Biochemist: The target is a DUF1858 domain-containing protein from Hyphomicrobiales, with this sequence: MGKQTITLETPMDVVMSRHPEVLPVLLALRIHCVGCPLSAFHSVSDAALEHSRDPEEFHASLMSAIAAAGSR

The starting binder is an antibody Fv, numbered sequentially along each chain: VH: QVQLVQSGAEVKKPGSSVKVSCKASGYTFNDHSIEWVRQAPGQGLEWMGIIMPIFGVADYNQRFKGRVTITADESTSTAYMELSSLRSEDTAVYYCARTSPDLGNSLDLWGQGTLVTVSS VL: DIVMTQTPLSLSVTPGQPASISCRSSQSLLLHGGVNALHWYLQKPGQSPQLLIYEASNRASGVPDRFSGSGSGTDFTLKISRVEAEDVGVYYCMQATENPATFGQGTKLEIK

Where do they meet?

Structural biologist: Every structure and binding effect here is computed, not measured. CDR-H2 of VH lies against target helices bearing Pro24, Val25, Ala28, Leu29, Ser61, Ala65 and Ala68, and VH Asp59 pairs with target Arg53. VL meets the target loop containing Arg30, His32 and Cys36. Target Arg30 is held from both sides, by VH Glu35 and by CDR-L3 of VL.

Biochemist: VL Leu31, in CDR-L1, rests against target His32. Is L31S predicted to improve on the starting baseline?

Structural biologist: No, it is a predicted step backward, and no reliable binding arrangement emerges. Serine is probably too short and polar to cover the histidine ring as leucine does.

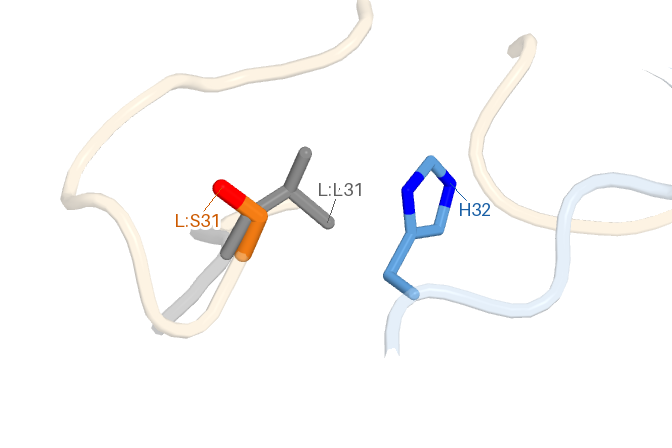
VL L31S beside target His32, with the old side chain gray, the new one orange and target residues blue. Only one of the repeated predictions is pictured each time, with dashes for its possible hydrogen bonds; a bond that most other predictions lack is treated as absent in the text.

Biochemist: Next door, VL His32 touches target Cys36. Is H32Y expected to increase affinity?

Structural biologist: No real change is expected. Tyrosine spreads across target Gly35, Cys36 and Pro37, but the wider contact brings no evident benefit, so histidine stays.

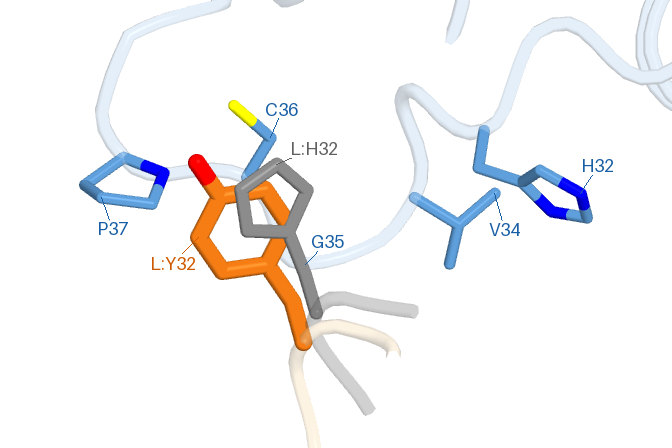
VL H32Y with target His32, Val34, Gly35, Cys36 and Pro37.

Biochemist: If VL H32S put a small side chain by target Cys36 instead, would the complex be more or less stable?

Structural biologist: About equally stable, as modelled. Serine only grazes target His32 and Cys36, which suggests that a ring here contributes little. The baseline is unchanged.

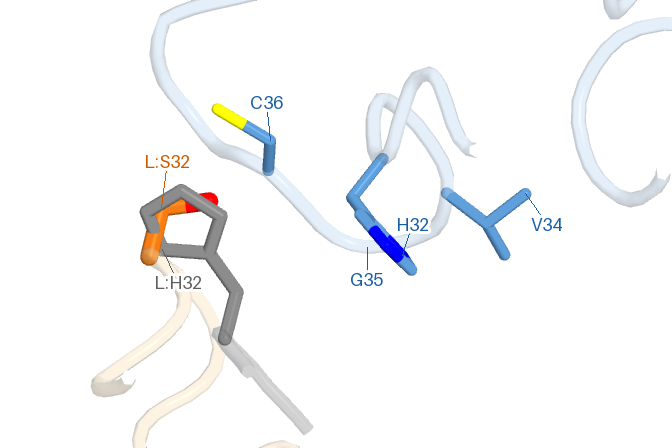
VL H32S with target His32, Val34, Gly35 and Cys36.

Biochemist: VH Val57 sits against target Val25 and Ser61, while VL Glu98 just brushes target Arg30. Which way does binding move with VH V57L + VL E98F?

Structural biologist: Sharply downward in the prediction, with no dependable placement on the target. Leucine may crowd the helices, or phenylalanine may remove a helpful negative charge near the arginine. This mutant cannot separate the two effects.

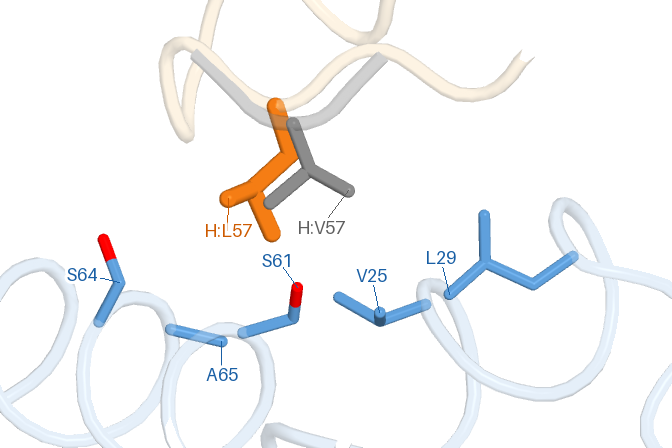
VH V57L with target Val25, Leu29, Ser61, Ser64 and Ala65.

Biochemist: VH Ile50, in CDR-H2, contacts target Ala28. Does I50L damage the interface?

Structural biologist: No, it is predicted to benefit binding, and it becomes the baseline. Leucine still contacts target Ala28. Elsewhere, VH Asn105 gains hydrogen bonds to the backbone of target Leu27 and, through its own backbone, to target Arg30, while VL Ala96 loses its backbone bond to that arginine. Moving the side chain's branch point outward may let the neighboring loops settle more favorably.

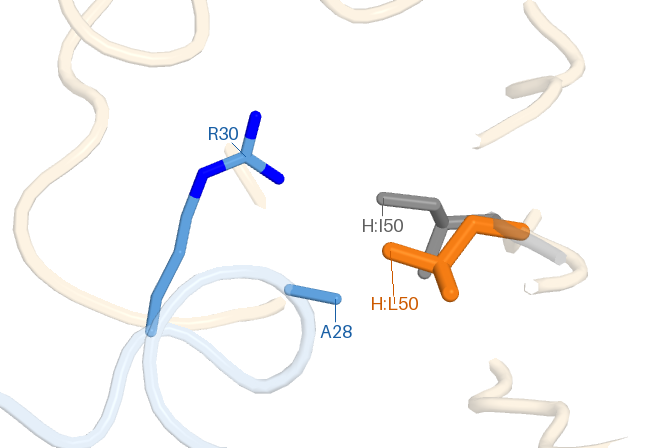
VH I50L beside target Ala28 and Arg30.

Biochemist: VH Met52 lies across target Pro24, Val25 and Ala28. Is the M52W mutant predicted to be the better binder?

Structural biologist: No, it is predicted to be far worse. Tryptophan keeps target Pro24 and Ala28 but loses Val25. A flexible methionine probably follows this nonpolar helical surface in a way that a broad, rigid ring cannot.

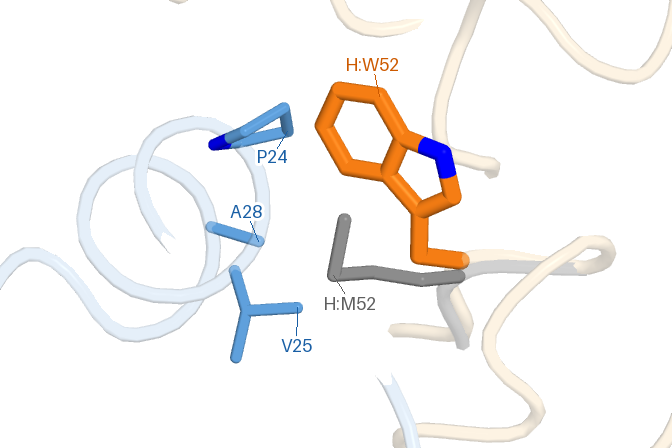
VH M52W with target Pro24, Val25 and Ala28.

Biochemist: In CDR-L3, VL Ala96 leans on target Arg30, and both it and VL Thr97 now make backbone hydrogen bonds to target His32. Is VL A96V + T97Y predicted to improve on the baseline?

Structural biologist: No, it is computed to be roughly equal, and neither substitution is kept. Valine still touches target Arg30 but loses the bond to His32, whereas tyrosine retains its own. VL Asn99 also loses a bond to the backbone of target Leu29. The contacts don't explain why these losses cost so little.

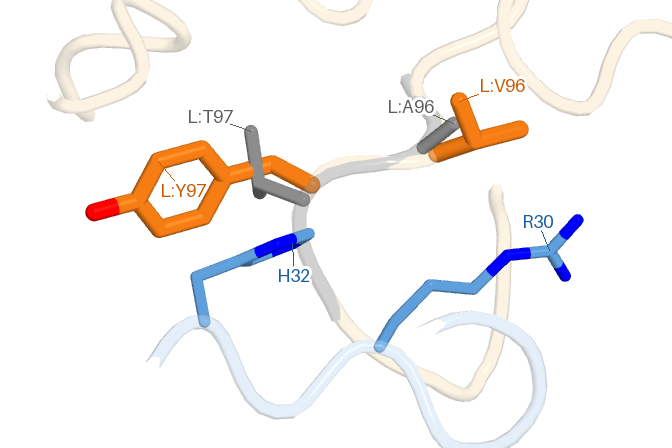
VL A96V + T97Y beside target Arg30 and His32.

Biochemist: VL Asn99 hydrogen-bonds to the backbone of target Ala28 and Leu29, and also bonds to and rests against target Arg30. Is N99V expected to increase affinity?

Structural biologist: No, a large decrease is expected. The binder docks differently, with valine touching target Ala28 and bonding to it backbone to backbone. Asparagine's amide can both donate and accept hydrogen bonds, and valine's side chain can do neither, which likely undoes the original arrangement.

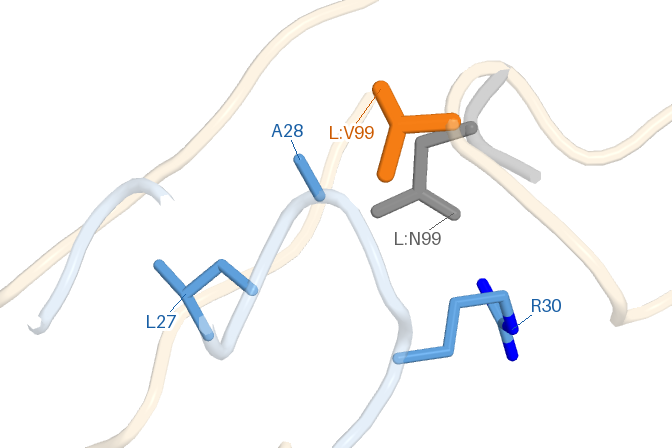
VL N99V with target Leu27, Ala28 and Arg30, the baseline binder laid onto the mutant's pose.

Biochemist: VH Leu50 meets target Ala28, and VL His32 meets target Cys36. Would VH L50Y + VL H32Y make the complex more or less stable?

Structural biologist: Much less stable, by prediction, with no convincing docked structure. VL H32Y alone is neutral on the starting design, so suspicion falls on VH Tyr50, which may be too bulky for the space beside target Ala28.

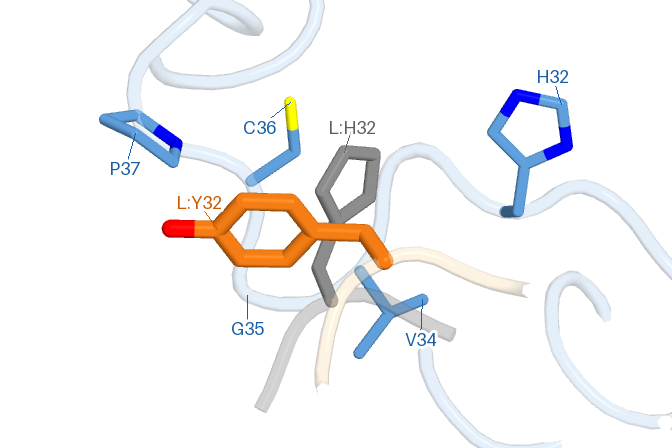
VL H32Y near target His32, Val34, Gly35, Cys36 and Pro37.

Biochemist: VL H32W enlarges the ring that touches target Cys36. In which direction does binding go?

Structural biologist: Predicted binding hardly moves, so the baseline stands. Tryptophan covers target Gly35, Cys36 and Pro37, as tyrosine does. With small and large residues faring alike, this contact appears peripheral.

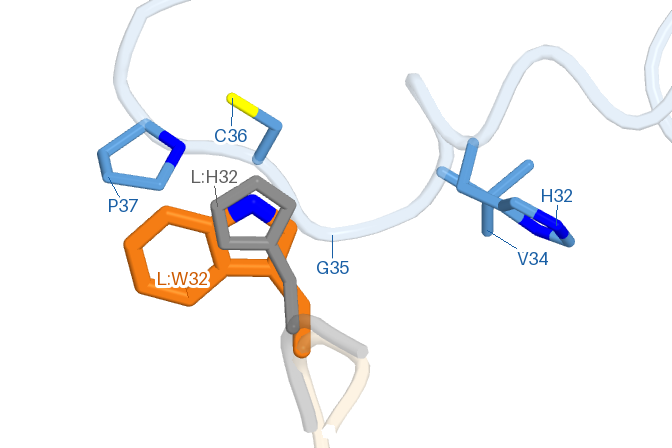
VL H32W with target His32, Val34, Gly35, Cys36 and Pro37.

Biochemist: VH Asn105, in CDR-H3, bonds to the backbone of target Leu27 and uses its own backbone to bond to target Arg30. Does N105E harm the interface?

Structural biologist: No, modelled binding improves, and the substitution joins VH I50L in the baseline. Glutamate keeps the backbone bond to target Arg30 and lies against Leu27 instead of bonding to it. Its longer side chain may fit better, and its negative charge may suit the nearby arginine, although no salt bridge between them appears.

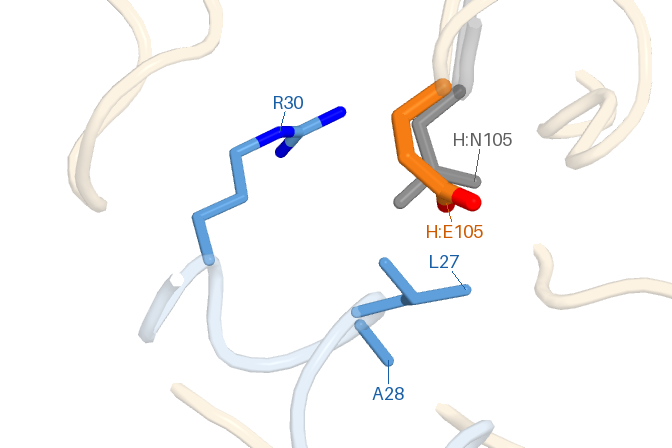
VH N105E with target Leu27, Ala28 and Arg30.

Biochemist: VL Asn99 still bonds to target Ala28, Leu29 and Arg30. Is the N99I mutant predicted to bind better?

Structural biologist: No, it is predicted to bind far worse, and its position on the target is uncertain. Isoleucine offers more nonpolar surface than valine, but that apparently cannot replace the amide's hydrogen bonds.

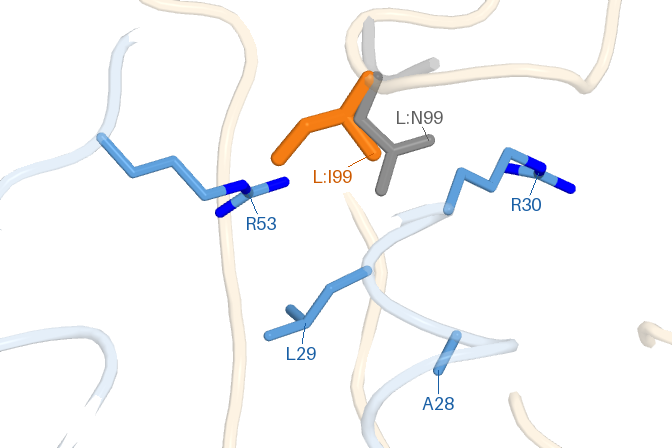
VL N99I laid onto the baseline's pose, with target Ala28, Leu29, Arg30 and Arg53.

Biochemist: VL Thr97 reaches target His32 through a backbone hydrogen bond. Is T97V a predicted improvement?

Structural biologist: No, the prediction is roughly equal, and threonine stays. Valine has a similar shape and preserves the backbone bond, so the threonine hydroxyl seems dispensable.

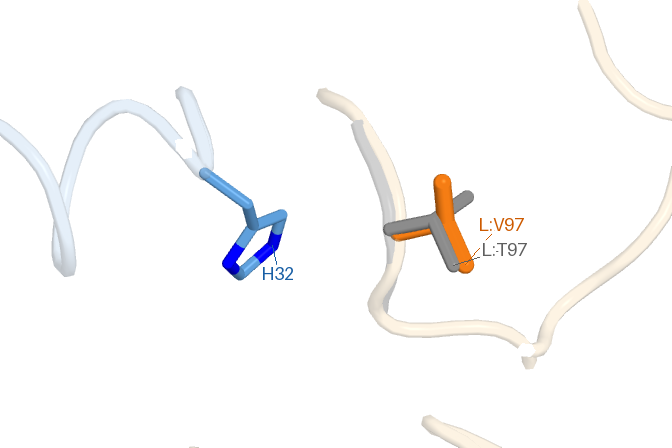
VL T97V beside target His32.

Biochemist: VH Glu35, in CDR-H1, forms a salt bridge with target Arg30. Should we expect E35W to raise affinity?

Structural biologist: No, a steep drop is expected, and no trustworthy complex emerges. Tryptophan removes the arginine's charge partner and adds considerable bulk. Either could be responsible.

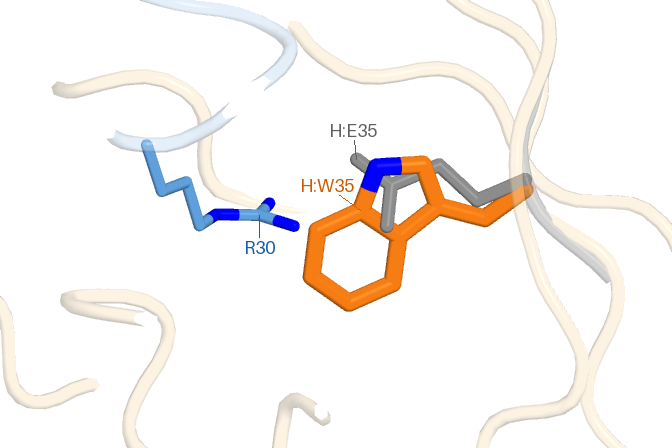
VH E35W laid onto the baseline's pose, beside target Arg30.

Biochemist: In CDR-H2, VH Phe55 nestles against target Val25, Ala65 and Ala68, while VH Ala58 has no consistent contact. Would VH F55Y + A58T leave the complex more or less stable?

Structural biologist: More stable, as computed, and both substitutions enter the baseline. Tyrosine keeps the ring's contacts and adds target Ser64, while threonine lightly brushes target Leu29. VH Lys65, in the framework, also gains a salt bridge with target Glu57. Broader coverage of the helices may explain the gain, but neither substitution can be credited alone.

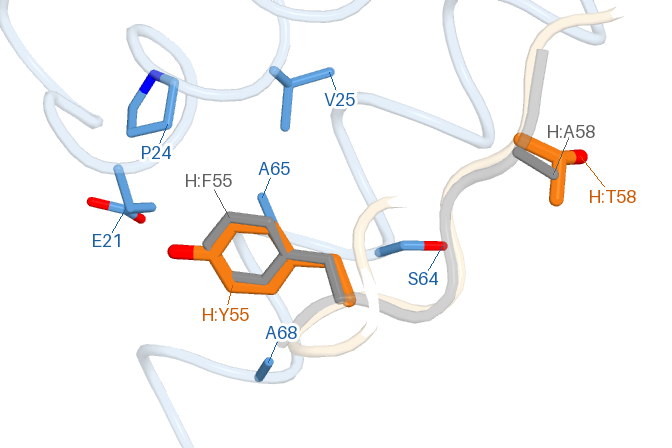
VH F55Y + A58T with target Glu21, Pro24, Val25, Ser64, Ala65 and Ala68.

Biochemist: On this baseline, VL Asn99 retains its bonds to target Ala28, Leu29 and Arg30. Which way does N99V take binding here?

Structural biologist: Steeply downward, the prediction says. Valine touches target Arg30 but makes none of those bonds. VH Leu50 also loses target Ala28, VL Ala96 loses target Arg30, and the VH Lys65 salt bridge disappears. That spread suggests the asparagine helps position both chains.

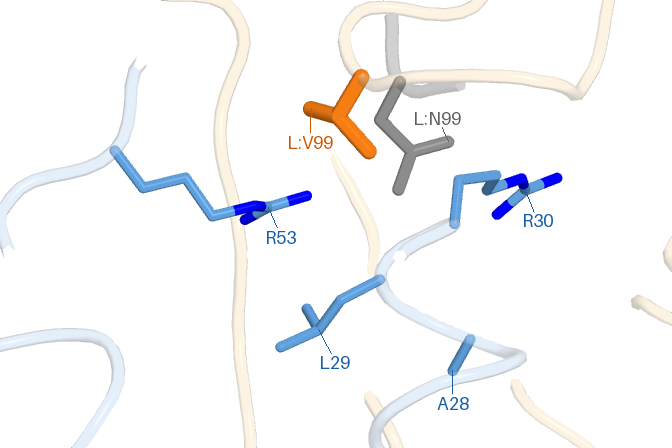
VL N99V with target Ala28, Leu29, Arg30 and Arg53.

Biochemist: VH Val57 still sits against target Val25 and Ser61. Does V57H damage the interface?

Structural biologist: Yes, predicted binding suffers greatly. Histidine keeps those contacts, adds target Ser64 and Ala65, and bonds to the backbone of target Ser61. However, VH Lys65 parts from target Glu57, and VL His32 from target Gly35. The larger, more polar residue may gain its local contacts by shifting the whole binder out of a better fit.

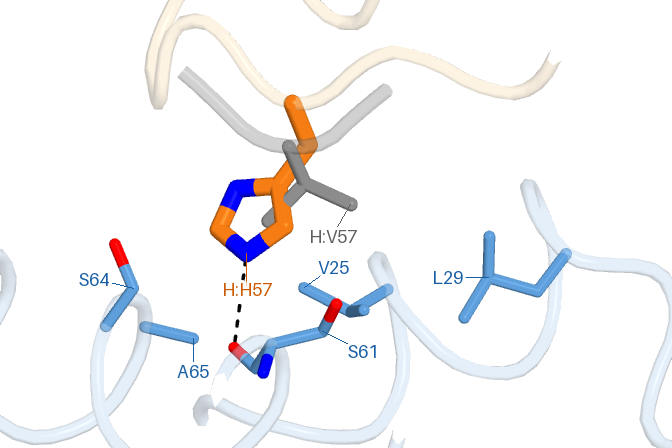
VH V57H with target Val25, Leu29, Ser61, Ser64 and Ala65.

Biochemist: VL T97L replaces the threonine whose backbone bonds to target His32. Is this mutant predicted to be the better binder?

Structural biologist: No, it is predicted to be comparable and is not kept. Leucine preserves the bond, as valine and tyrosine do, probably because the main chain does the work here.

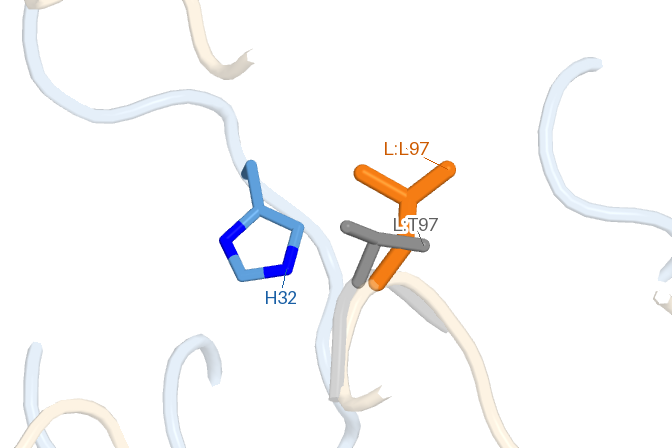
VL T97L beside target His32.

Biochemist: Which design comes out best overall?

Structural biologist: The one carrying VH I50L + F55Y + A58T + N105E, with VL unchanged. It is predicted to bind far better than the start, and its interface is modelled with confidence.

Its sequence is: VH: QVQLVQSGAEVKKPGSSVKVSCKASGYTFNDHSIEWVRQAPGQGLEWMGLIMPIYGVTDYNQRFKGRVTITADESTSTAYMELSSLRSEDTAVYYCARTSPDLGESLDLWGQGTLVTVSS VL: DIVMTQTPLSLSVTPGQPASISCRSSQSLLLHGGVNALHWYLQKPGQSPQLLIYEASNRASGVPDRFSGSGSGTDFTLKISRVEAEDVGVYYCMQATENPATFGQGTKLEIK

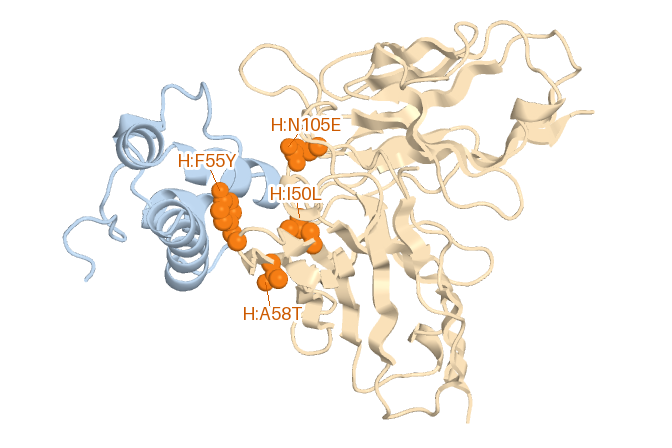
The whole final complex, with the target pale blue, the binder pale orange and side chains that differ from the start as orange spheres.

Biochemist: So what does this target want from a binder?

Structural biologist: The predictions favor polar partners around target Arg30: glutamate at VH 35 for the salt bridge, asparagine at VL 99 to bond with the arginine and the adjacent backbone, and glutamate over asparagine at VH 105. Against the helices, they favor closely fitting nonpolar side chains, namely VH Leu50, the flexible VH Met52 and the compact VH Val57, with VH Tyr55 and Thr58 favored as a pair. Salt bridges from VH Asp59 and Lys65 to target Arg53 and Glu57 accompany that fit, though neither position is varied.

By the target loop, leucine is preferred to serine at VL 31, while VL 32 and VL 97 accept varied side chains without predicted gain. The changes to avoid are nonpolar replacements for VL Asn99, tryptophan at VH 35 or 52, and probably extra bulk at VH 50 or 57, even when it adds local contacts.